A binder for the Actinomyces UPF0310 protein HMPREF9056_02271 faces a chemically mixed site. Aromatic rings lie among charged side chains and loops with exposed backbone groups, so the problem is to cover greasy surface without leaving polar atoms cut off from both water and partners.

Target sequence: MQAEPDTTGRKDNTMRYWLGIASKDHVALGVADGFCQLCHGKKAPLQRMRRGDYILYYSPKQEFRSNHPCQAITACGVVAGDGVYRHEMFPGFVPYRRDIKWQTPVREVPLDVLRTLPGWSDVAPKLRFGHVELPPELFQAIQEYMLSDDESAQASAPSQTRLMLP

Starting minibinder, 81 residues: NFTRAQQERILRELLELYRRFNEVDEAAMREGGMTEELREQEEEVEREFREVLREVFGDIDEDFEFDVDEIIWWFIKKYFQ

The two are predicted to dock like this:
């Protein structure tokens, strides 16, 4: 009787990378208060994620009811907290939530950039499902863009050295 | 442009559709995945939801992406806040 296949210590800890879909203004609610809601406020998509997984939001529009496109990845965060809970937003409306530690600030990733990344073409048709798992390499490319120090360095160096030496 | 009675009816319909989405999700969890029957049920809920959207917004384009909780929250903010 062997107690282990000790893979019990080998928690199924392979980190997973997720993409949710919501209008940018709805994403902003979650970023402000440290949560996400997915797939019509369902429980199961939130329950599939584990603490430490990453999640991105893709936003097709700036606002739910608008003709102003966004078409960008607008948020990146890490699943936190102790699991899925319900939150009453209004009497009778009690969607499921999960706590997320959102990274702020981030640079949004426009669709034109996303289309150049390997693996995006396999993910794009699945956006209608509202919650999609990403290949690690695709996630990493997206996150690098969102957290890029190169943009910060480039923007600050040329602009702040306005000293035009003759 | 909706009367109060229409606003209340629409919200009840939206909340019922939300409940039905959750029922499909919970059933899929019990079944160990989406069955063909559950997928058909989800498609029916989505069709009904789009009918409510047409009542509320009129013309919506084919690539309009939506989420039930976003719609419900928007409707509440507009008419009940």
């Amino acid at each position: 009787m062997q107690a282990e296949p000790d893979t019990t210590g080998r928690k199924d800890n392979t980190m997973r990378y997720w993409l949710g879909i919501a209008s940018k203004d709805h994403v902003a609610l979650g970023v402000a208060d440290g949560f996400c809601q997915l797939c019509h406020g369902k429980k199961a998509p939130l329950q599939r994620m584990r603490r430490g997984d990453y999640i991105l939001y893709y936003s097709p529009k700036q606002e739910f009811r608008s003709n102003h496109p966004c078409q960008a990845i607008t948020a990146c965060g890490v699943v936190a907290g102790d699991g899925v809970y319900r939150h009453e937003m209004f009497p009778g409306f009690v969607p499921y939530r999960r706590d997320i530690k959102w990274q702020t600030p981030v640079r949004e990733v426009p669709l034109d950039v996303l289309r150049t990344l390997p693996g995006w073409s396999d993910v794009a048709p699945k956006l209608r499902f509202g919650h999609v798992e990403l290949p690690p390499e695709l996630f990493q490319a997206i996150q690098e863009y969102m957290l890029s120090d190169d943009e910060s360095a480039q923007a600050s160096a040329p602009s702040q050295t306005r000293l035009m030496l003759p | 442009n909706f009367t109060r009675a229409q606003q209340e009816r629409i919200l009840r319909e939206l909340l019922e559709l939300y409940r039905r989405f959750n029922e499909v999700d919970e059933a899929a969890m019990r079944e160990g995945g989406m069955t063909e029957e559950l997928r058909e049920q989800e498609e029916e809920v989505e069709r009904e939801f789009r009918e409510v959207l047409r009542e509320v917004f009129g013309d919506i384009d084919e690539d309009f992406e939506f989420d039930v909780d976003e719609i419900i929250w928007w409707f509440i903010k507009k008419y009940f806040q």

All structures and binding effects described here are computed, not measured. Each variant is compared with the parent, the best design up to that point.

The binder's W73, in helix 3, rests against target M89 and F93. Is W73F likely to make the binder stickier? No, it is predicted to be less sticky, so W73 stays. The phenylalanine touches target L29 and M89 but not F93, suggesting that the larger tryptophan ring spans this hydrophobic patch better.

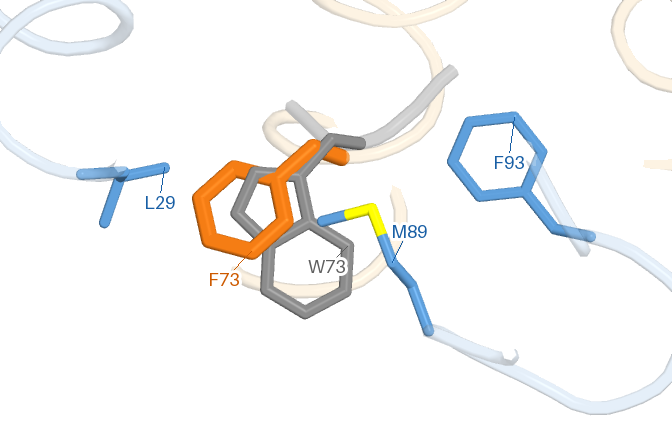
W73F near target L29, M89 and F93, with the old side chain gray, the new one orange and target residues blue. Here and below, any dashes link polar atoms that lie close in one sampled model; a bond that most other predictions lack is treated as absent in the text.

Binder loop residue E65 only grazes target R128. Does E65Y improve affinity? Yes, predicted affinity improves, and this variant becomes the parent. The tyrosine lies against target I21 and hydrogen-bonds to its backbone. The benefit may come from these contacts or from removing a negative charge from an already acidic binder loop.

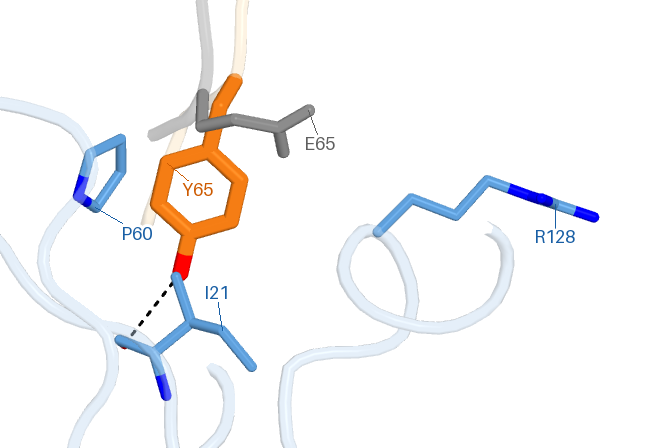
E65Y beside target I21, P60 and R128.

In binder helix 1, Y18 contacts target F93 and P95, while F49 in helix 2 has no steady partner. Is Y18L+F49Q predicted to strengthen or weaken binding? It is predicted to strengthen it, and both mutations carry forward. L18 keeps the contact with target F93, Q49 skims target H40, and binder Y65 gains packing against target R128 and G130 while losing its hydrogen bond. A smaller residue at 18 may let the binder settle differently, though neither mutation is tested alone.

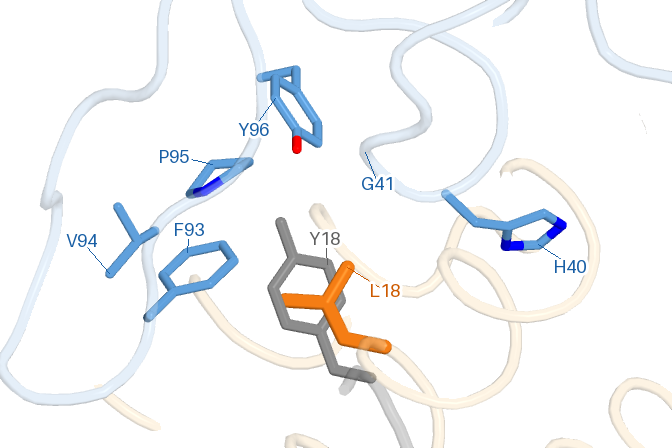
Y18L among target H40, F93, P95 and Y96.

The binder's D25, in helix 1, touches target K42 and A44 and hydrogen-bonds to the backbone of K43 and A44. Its I72, in helix 3, sits against target F93. Does D25P+I72L at least match the parent? No, the prediction falls far short, and the variant cannot be placed reliably on the target. Proline cannot reproduce aspartate's hydrogen bonds and tends to disrupt helices, but the altered branching at 72 could also contribute.

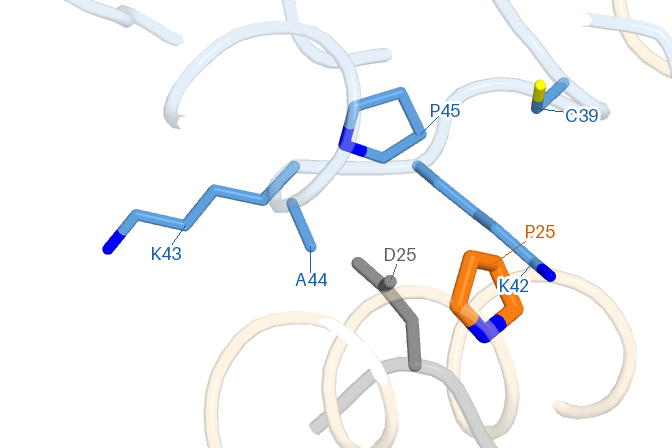
D25P laid onto the parent's pose, near target K42, K43 and A44.

Binder loop residue F64 leans on target K61, and binder I72 on target F93. Is F64Q+I72W worth pursuing for binding? No, it is predicted to bind far worse. No dependable bound structure emerges, so contacts cannot explain the loss, although tryptophan may simply be too bulky for the space isoleucine fills.

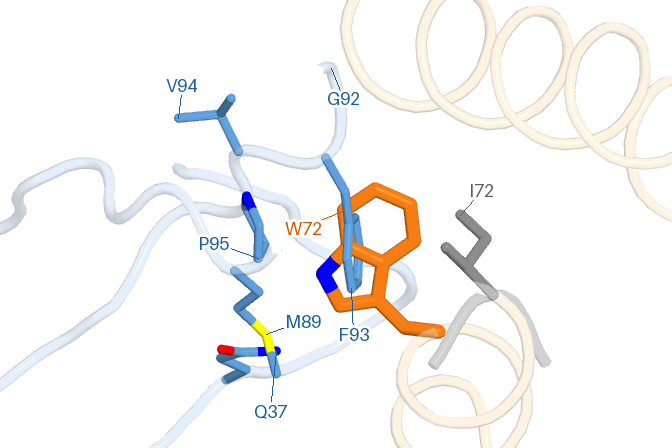
I72W laid onto the parent's pose, near target M89, G92 and F93.

N22, in binder helix 1, only brushes target H40, G41, K42 and Y96, and binder F64 still meets target K61. Can N22Q+F64E out-bind the parent? Yes, it is predicted to, and it becomes the new parent. Q22 hydrogen-bonds to the target backbone at G41 and V94 and touches Y96, which binder E26 now also engages. E64 forms a salt bridge with target K61. Longer reach and charge pairing are both plausible causes.

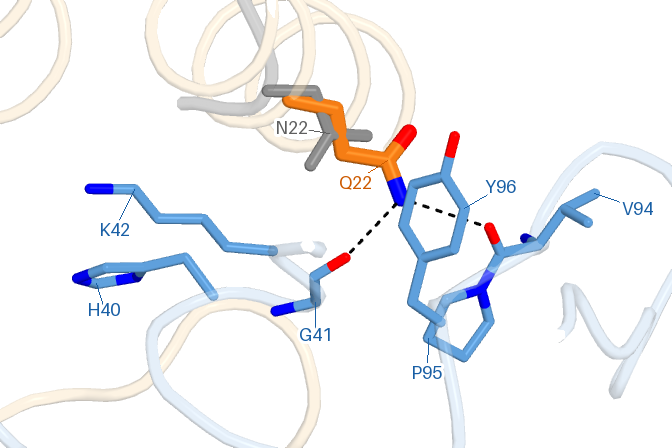
N22Q beside target G41, V94 and Y96.

Along binder helix 3, I72 meets target F93 and I76 meets target F90. Is I72R+I76F likely to make the binder stickier? No, it is expected to be far less sticky, and its position on the target is uncertain. Placing a charge and a bulkier ring against these phenylalanines probably spoils a close hydrophobic fit.

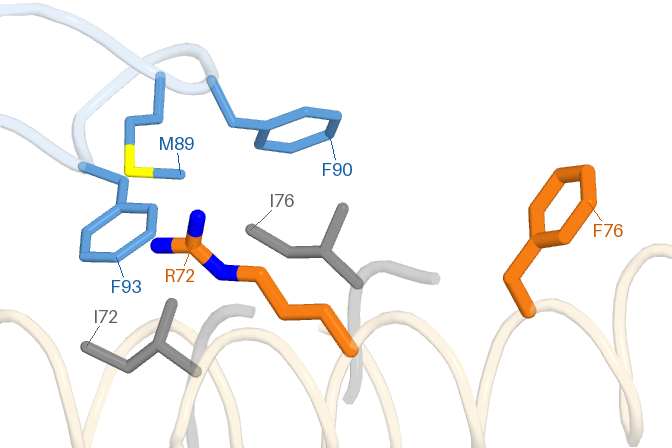
I72R+I76F laid onto the parent's pose, near target M89, F90 and F93.

Binder Q22 bonds to the target backbone at G41 and V94 and touches Y96, while binder Y65 contacts target I21, R128 and G130. Would Q22V+Y65S improve affinity? No, computed affinity is about steady, and the parent stays. V22 still touches target Y96, but S65 hardly reaches target R128. Binder D67 and D69 gain packing on target H40, so either this compensates or the glutamine's bonds and the tyrosine's ring matter less than they appear to.

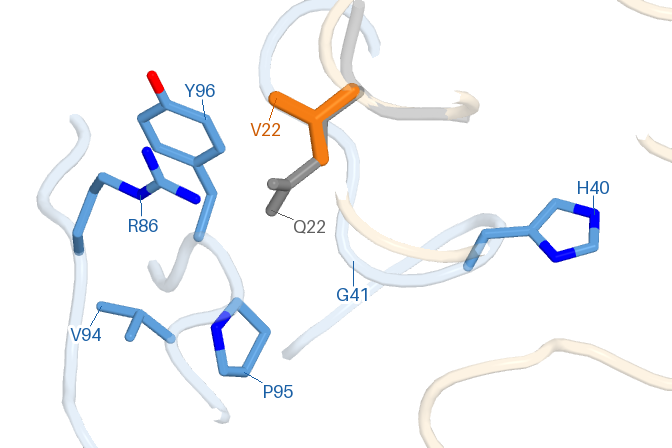
Q22V near target G41, V94 and Y96.

The binder's Q49 skims target H40. Its D69, in helix 3, hydrogen-bonds to target Q37 and the G41 backbone and touches F93. Should Q49L+D69S strengthen or weaken binding? Neither, as predicted binding stays about the same, and the pair is not kept. L49 remains marginal, while S69 preserves the contacts with target G41 and F93. The bond to target Q37 therefore seems dispensable.

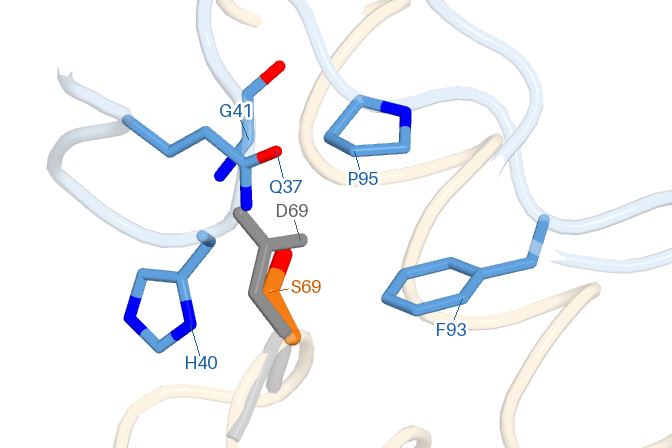
D69S beside target Q37, G41 and F93.

With binder Q49 again making only glancing contact with target H40, is Q49N at least as good as the parent? Yes, it roughly matches it in the prediction, without replacing it. N49 is just as peripheral, which probably explains the tie, and a new hydrogen bond from binder E46 to target H40 brings no evident gain.

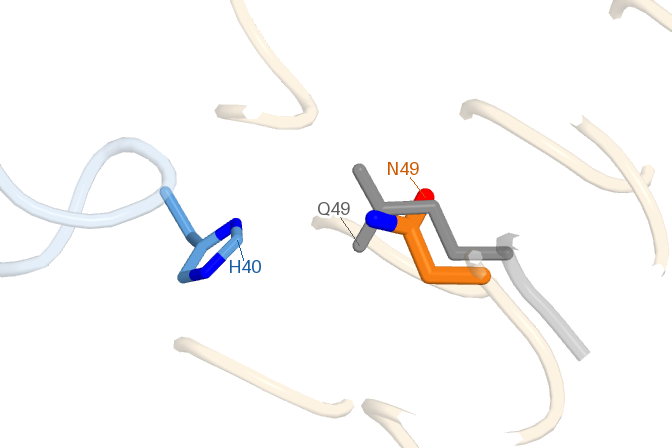
Q49N next to target H40.

Binder Q22 engages target G41, V94 and Y96, and binder I76 rests on target F90. Is Q22F+I76E worth pursuing? No, modelled binding is far worse. F22 lies against target G41, K42 and Y96 without the former hydrogen bonds, E76 sets a carboxylate against target F90, and binder E64 loses its salt bridge. Charge on a greasy ring is a likely cost, though bulk at 22 may hurt too.

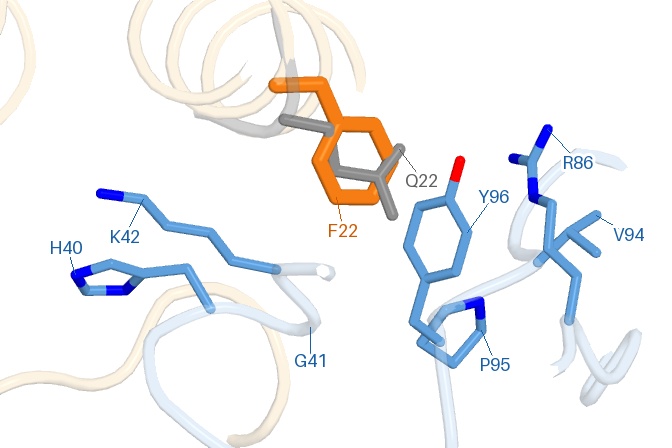
Q22F among target G41, K42, V94 and Y96.

E26, in binder helix 1, touches and hydrogen-bonds to target Y96, while binder I72 covers target F93. Can E26K+I72R out-bind the parent? No, it is predicted to fall far short. K26 finds no lasting partner. R72 still touches target F93 and bonds to the G92 backbone, but binder L15 loses contact with both. The new bond apparently cannot make up for the disturbed contacts around the target's aromatic rings.

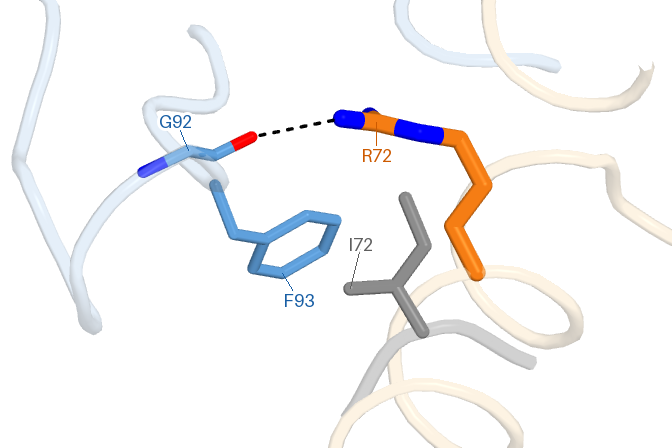
I72R beside target G92 and F93.

The binder's M29, in helix 1, contacts target K43 and A44. Its E70, in helix 3, touches target A22, H26 and F64, hydrogen-bonds to target S23, and lies near the like charge of target D25. Is M29L+E70D likely to make the binder stickier? No, predicted binding is about unchanged, so the parent stays. Binder L29 keeps methionine's partners. The shorter D70 retains target A22 and the S23 backbone and hydrogen-bonds to target H26, perhaps offsetting its reduced packing.

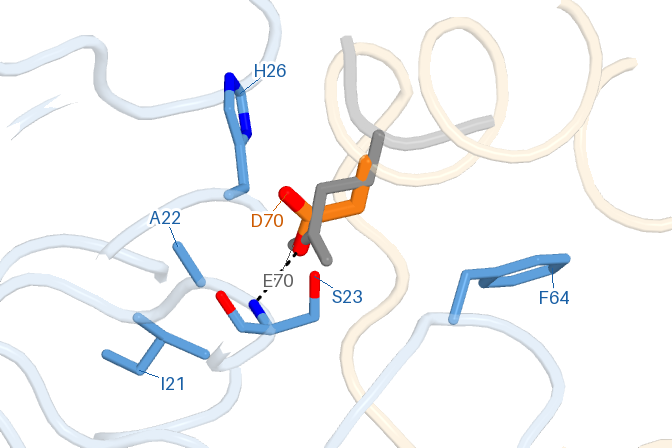
E70D near target A22, S23, H26 and F64.

Binder D25 bonds to the target backbone at K43 and A44, and binder loop residue F66 touches target F64. Does D25M+F66L improve affinity? No, predicted affinity drops sharply. L66 keeps its partner, but M25 loses those bonds and lies against target Y96 instead. Aspartate suits the exposed backbone NH groups at the start of a target helix, so its removal is the likelier cause, though it is not isolated here.

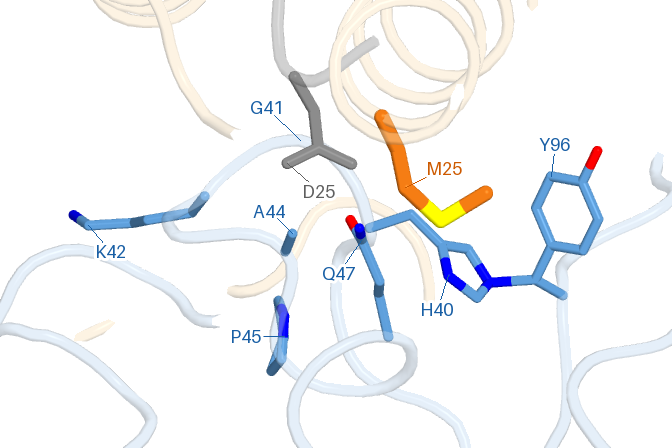
D25M among target K42, A44 and Y96.

Binder L18 touches target F93, and binder D69 contacts target Q37, G41 and F93. Is L18H+D69S predicted to strengthen or weaken binding? Neither, since the prediction hardly moves, and the parent is retained. H18 bonds to the target backbone at H40 and V94 and touches F93 and P95, while S69 bonds to it at H40 and G41. These bonds may only repay the cost of taking polar groups out of water.

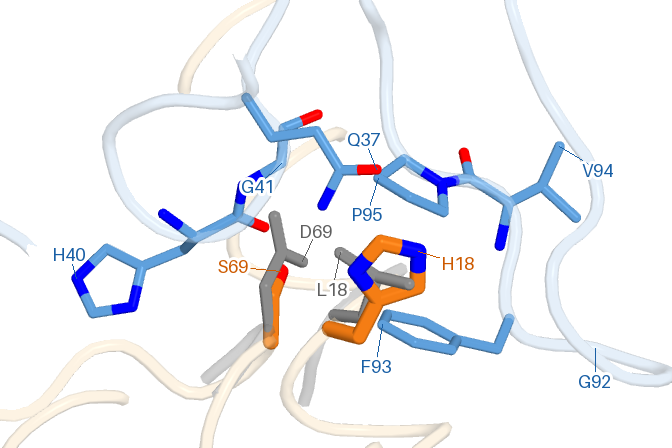
L18H+D69S near target Q37, H40, G41, F93 and V94.

Binder Y65 lies against target I21, R128 and G130. Does Y65H clear the bar set by the parent? Yes, it is predicted to be about equal, though it is not adopted. H65 touches target I21 and hydrogen-bonds to the R128 backbone, apparently an even trade at a tolerant position.

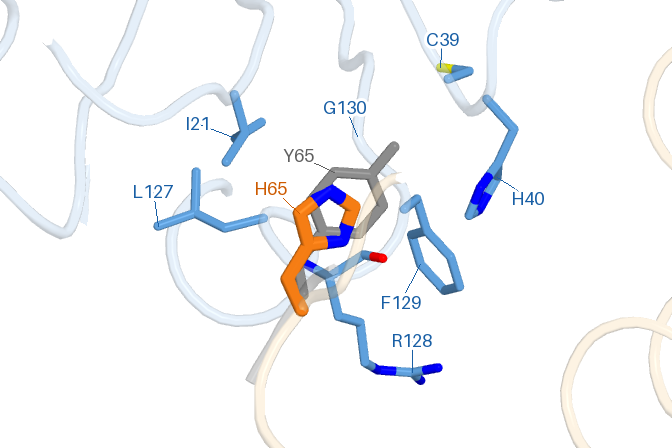
Y65H beside target I21, R128 and G130.

The best design overall carries Y18L+N22Q+F49Q+F64E+E65Y. It is predicted to bind far better than the start, with a confidently modelled interface.

Final sequence: NFTRAQQERILRELLELLRRFQEVDEAAMREGGMTEELREQEEEVEREQREVLREVFGDIDEDEYFDVDEIIWWFIKKYFQ

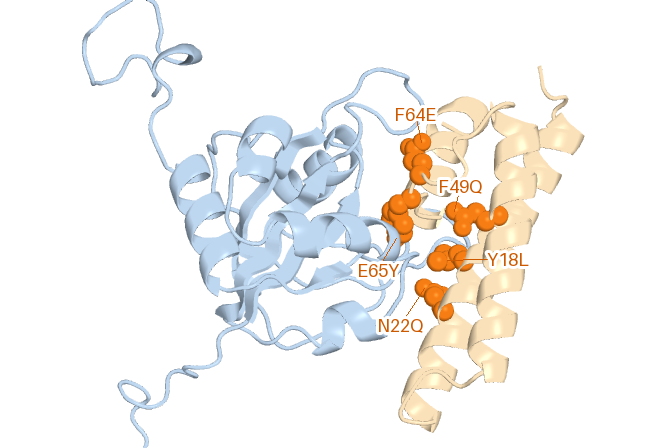
The final complex, with the target pale blue, the binder pale orange and side chains that differ from the start as orange spheres.

The predictions favor a hydrophobic face over target M89, F90 and F93, supplied by binder L15, L18, I72, W73, I76 and F80. Tryptophan beats phenylalanine at 73, and isoleucine is the safest choice at 72 and 76. Every variant altering either isoleucine fares far worse, although each carries a second mutation.

Around this face, the predictions favor binder D25 bonding to the target backbone at K43 and A44. Binder Q22 reaching the target backbone and E64 pairing with target K61 help as a pair, and binder residues 67 to 70 add hydrogen bonds around target S23 and H40. There is latitude elsewhere in the binder: histidine at 18, valine at 22, leucine at 29, leucine or asparagine at 49, serine or histidine at 65, serine at 69 and aspartate at 70 all appear in variants that tie. The choices to avoid, as far as these mostly paired mutations show, are charged or bulkier side chains at binder positions 72 and 76, glutamate at 65, and a residue at 25 that cannot accept the target's backbone hydrogen bonds.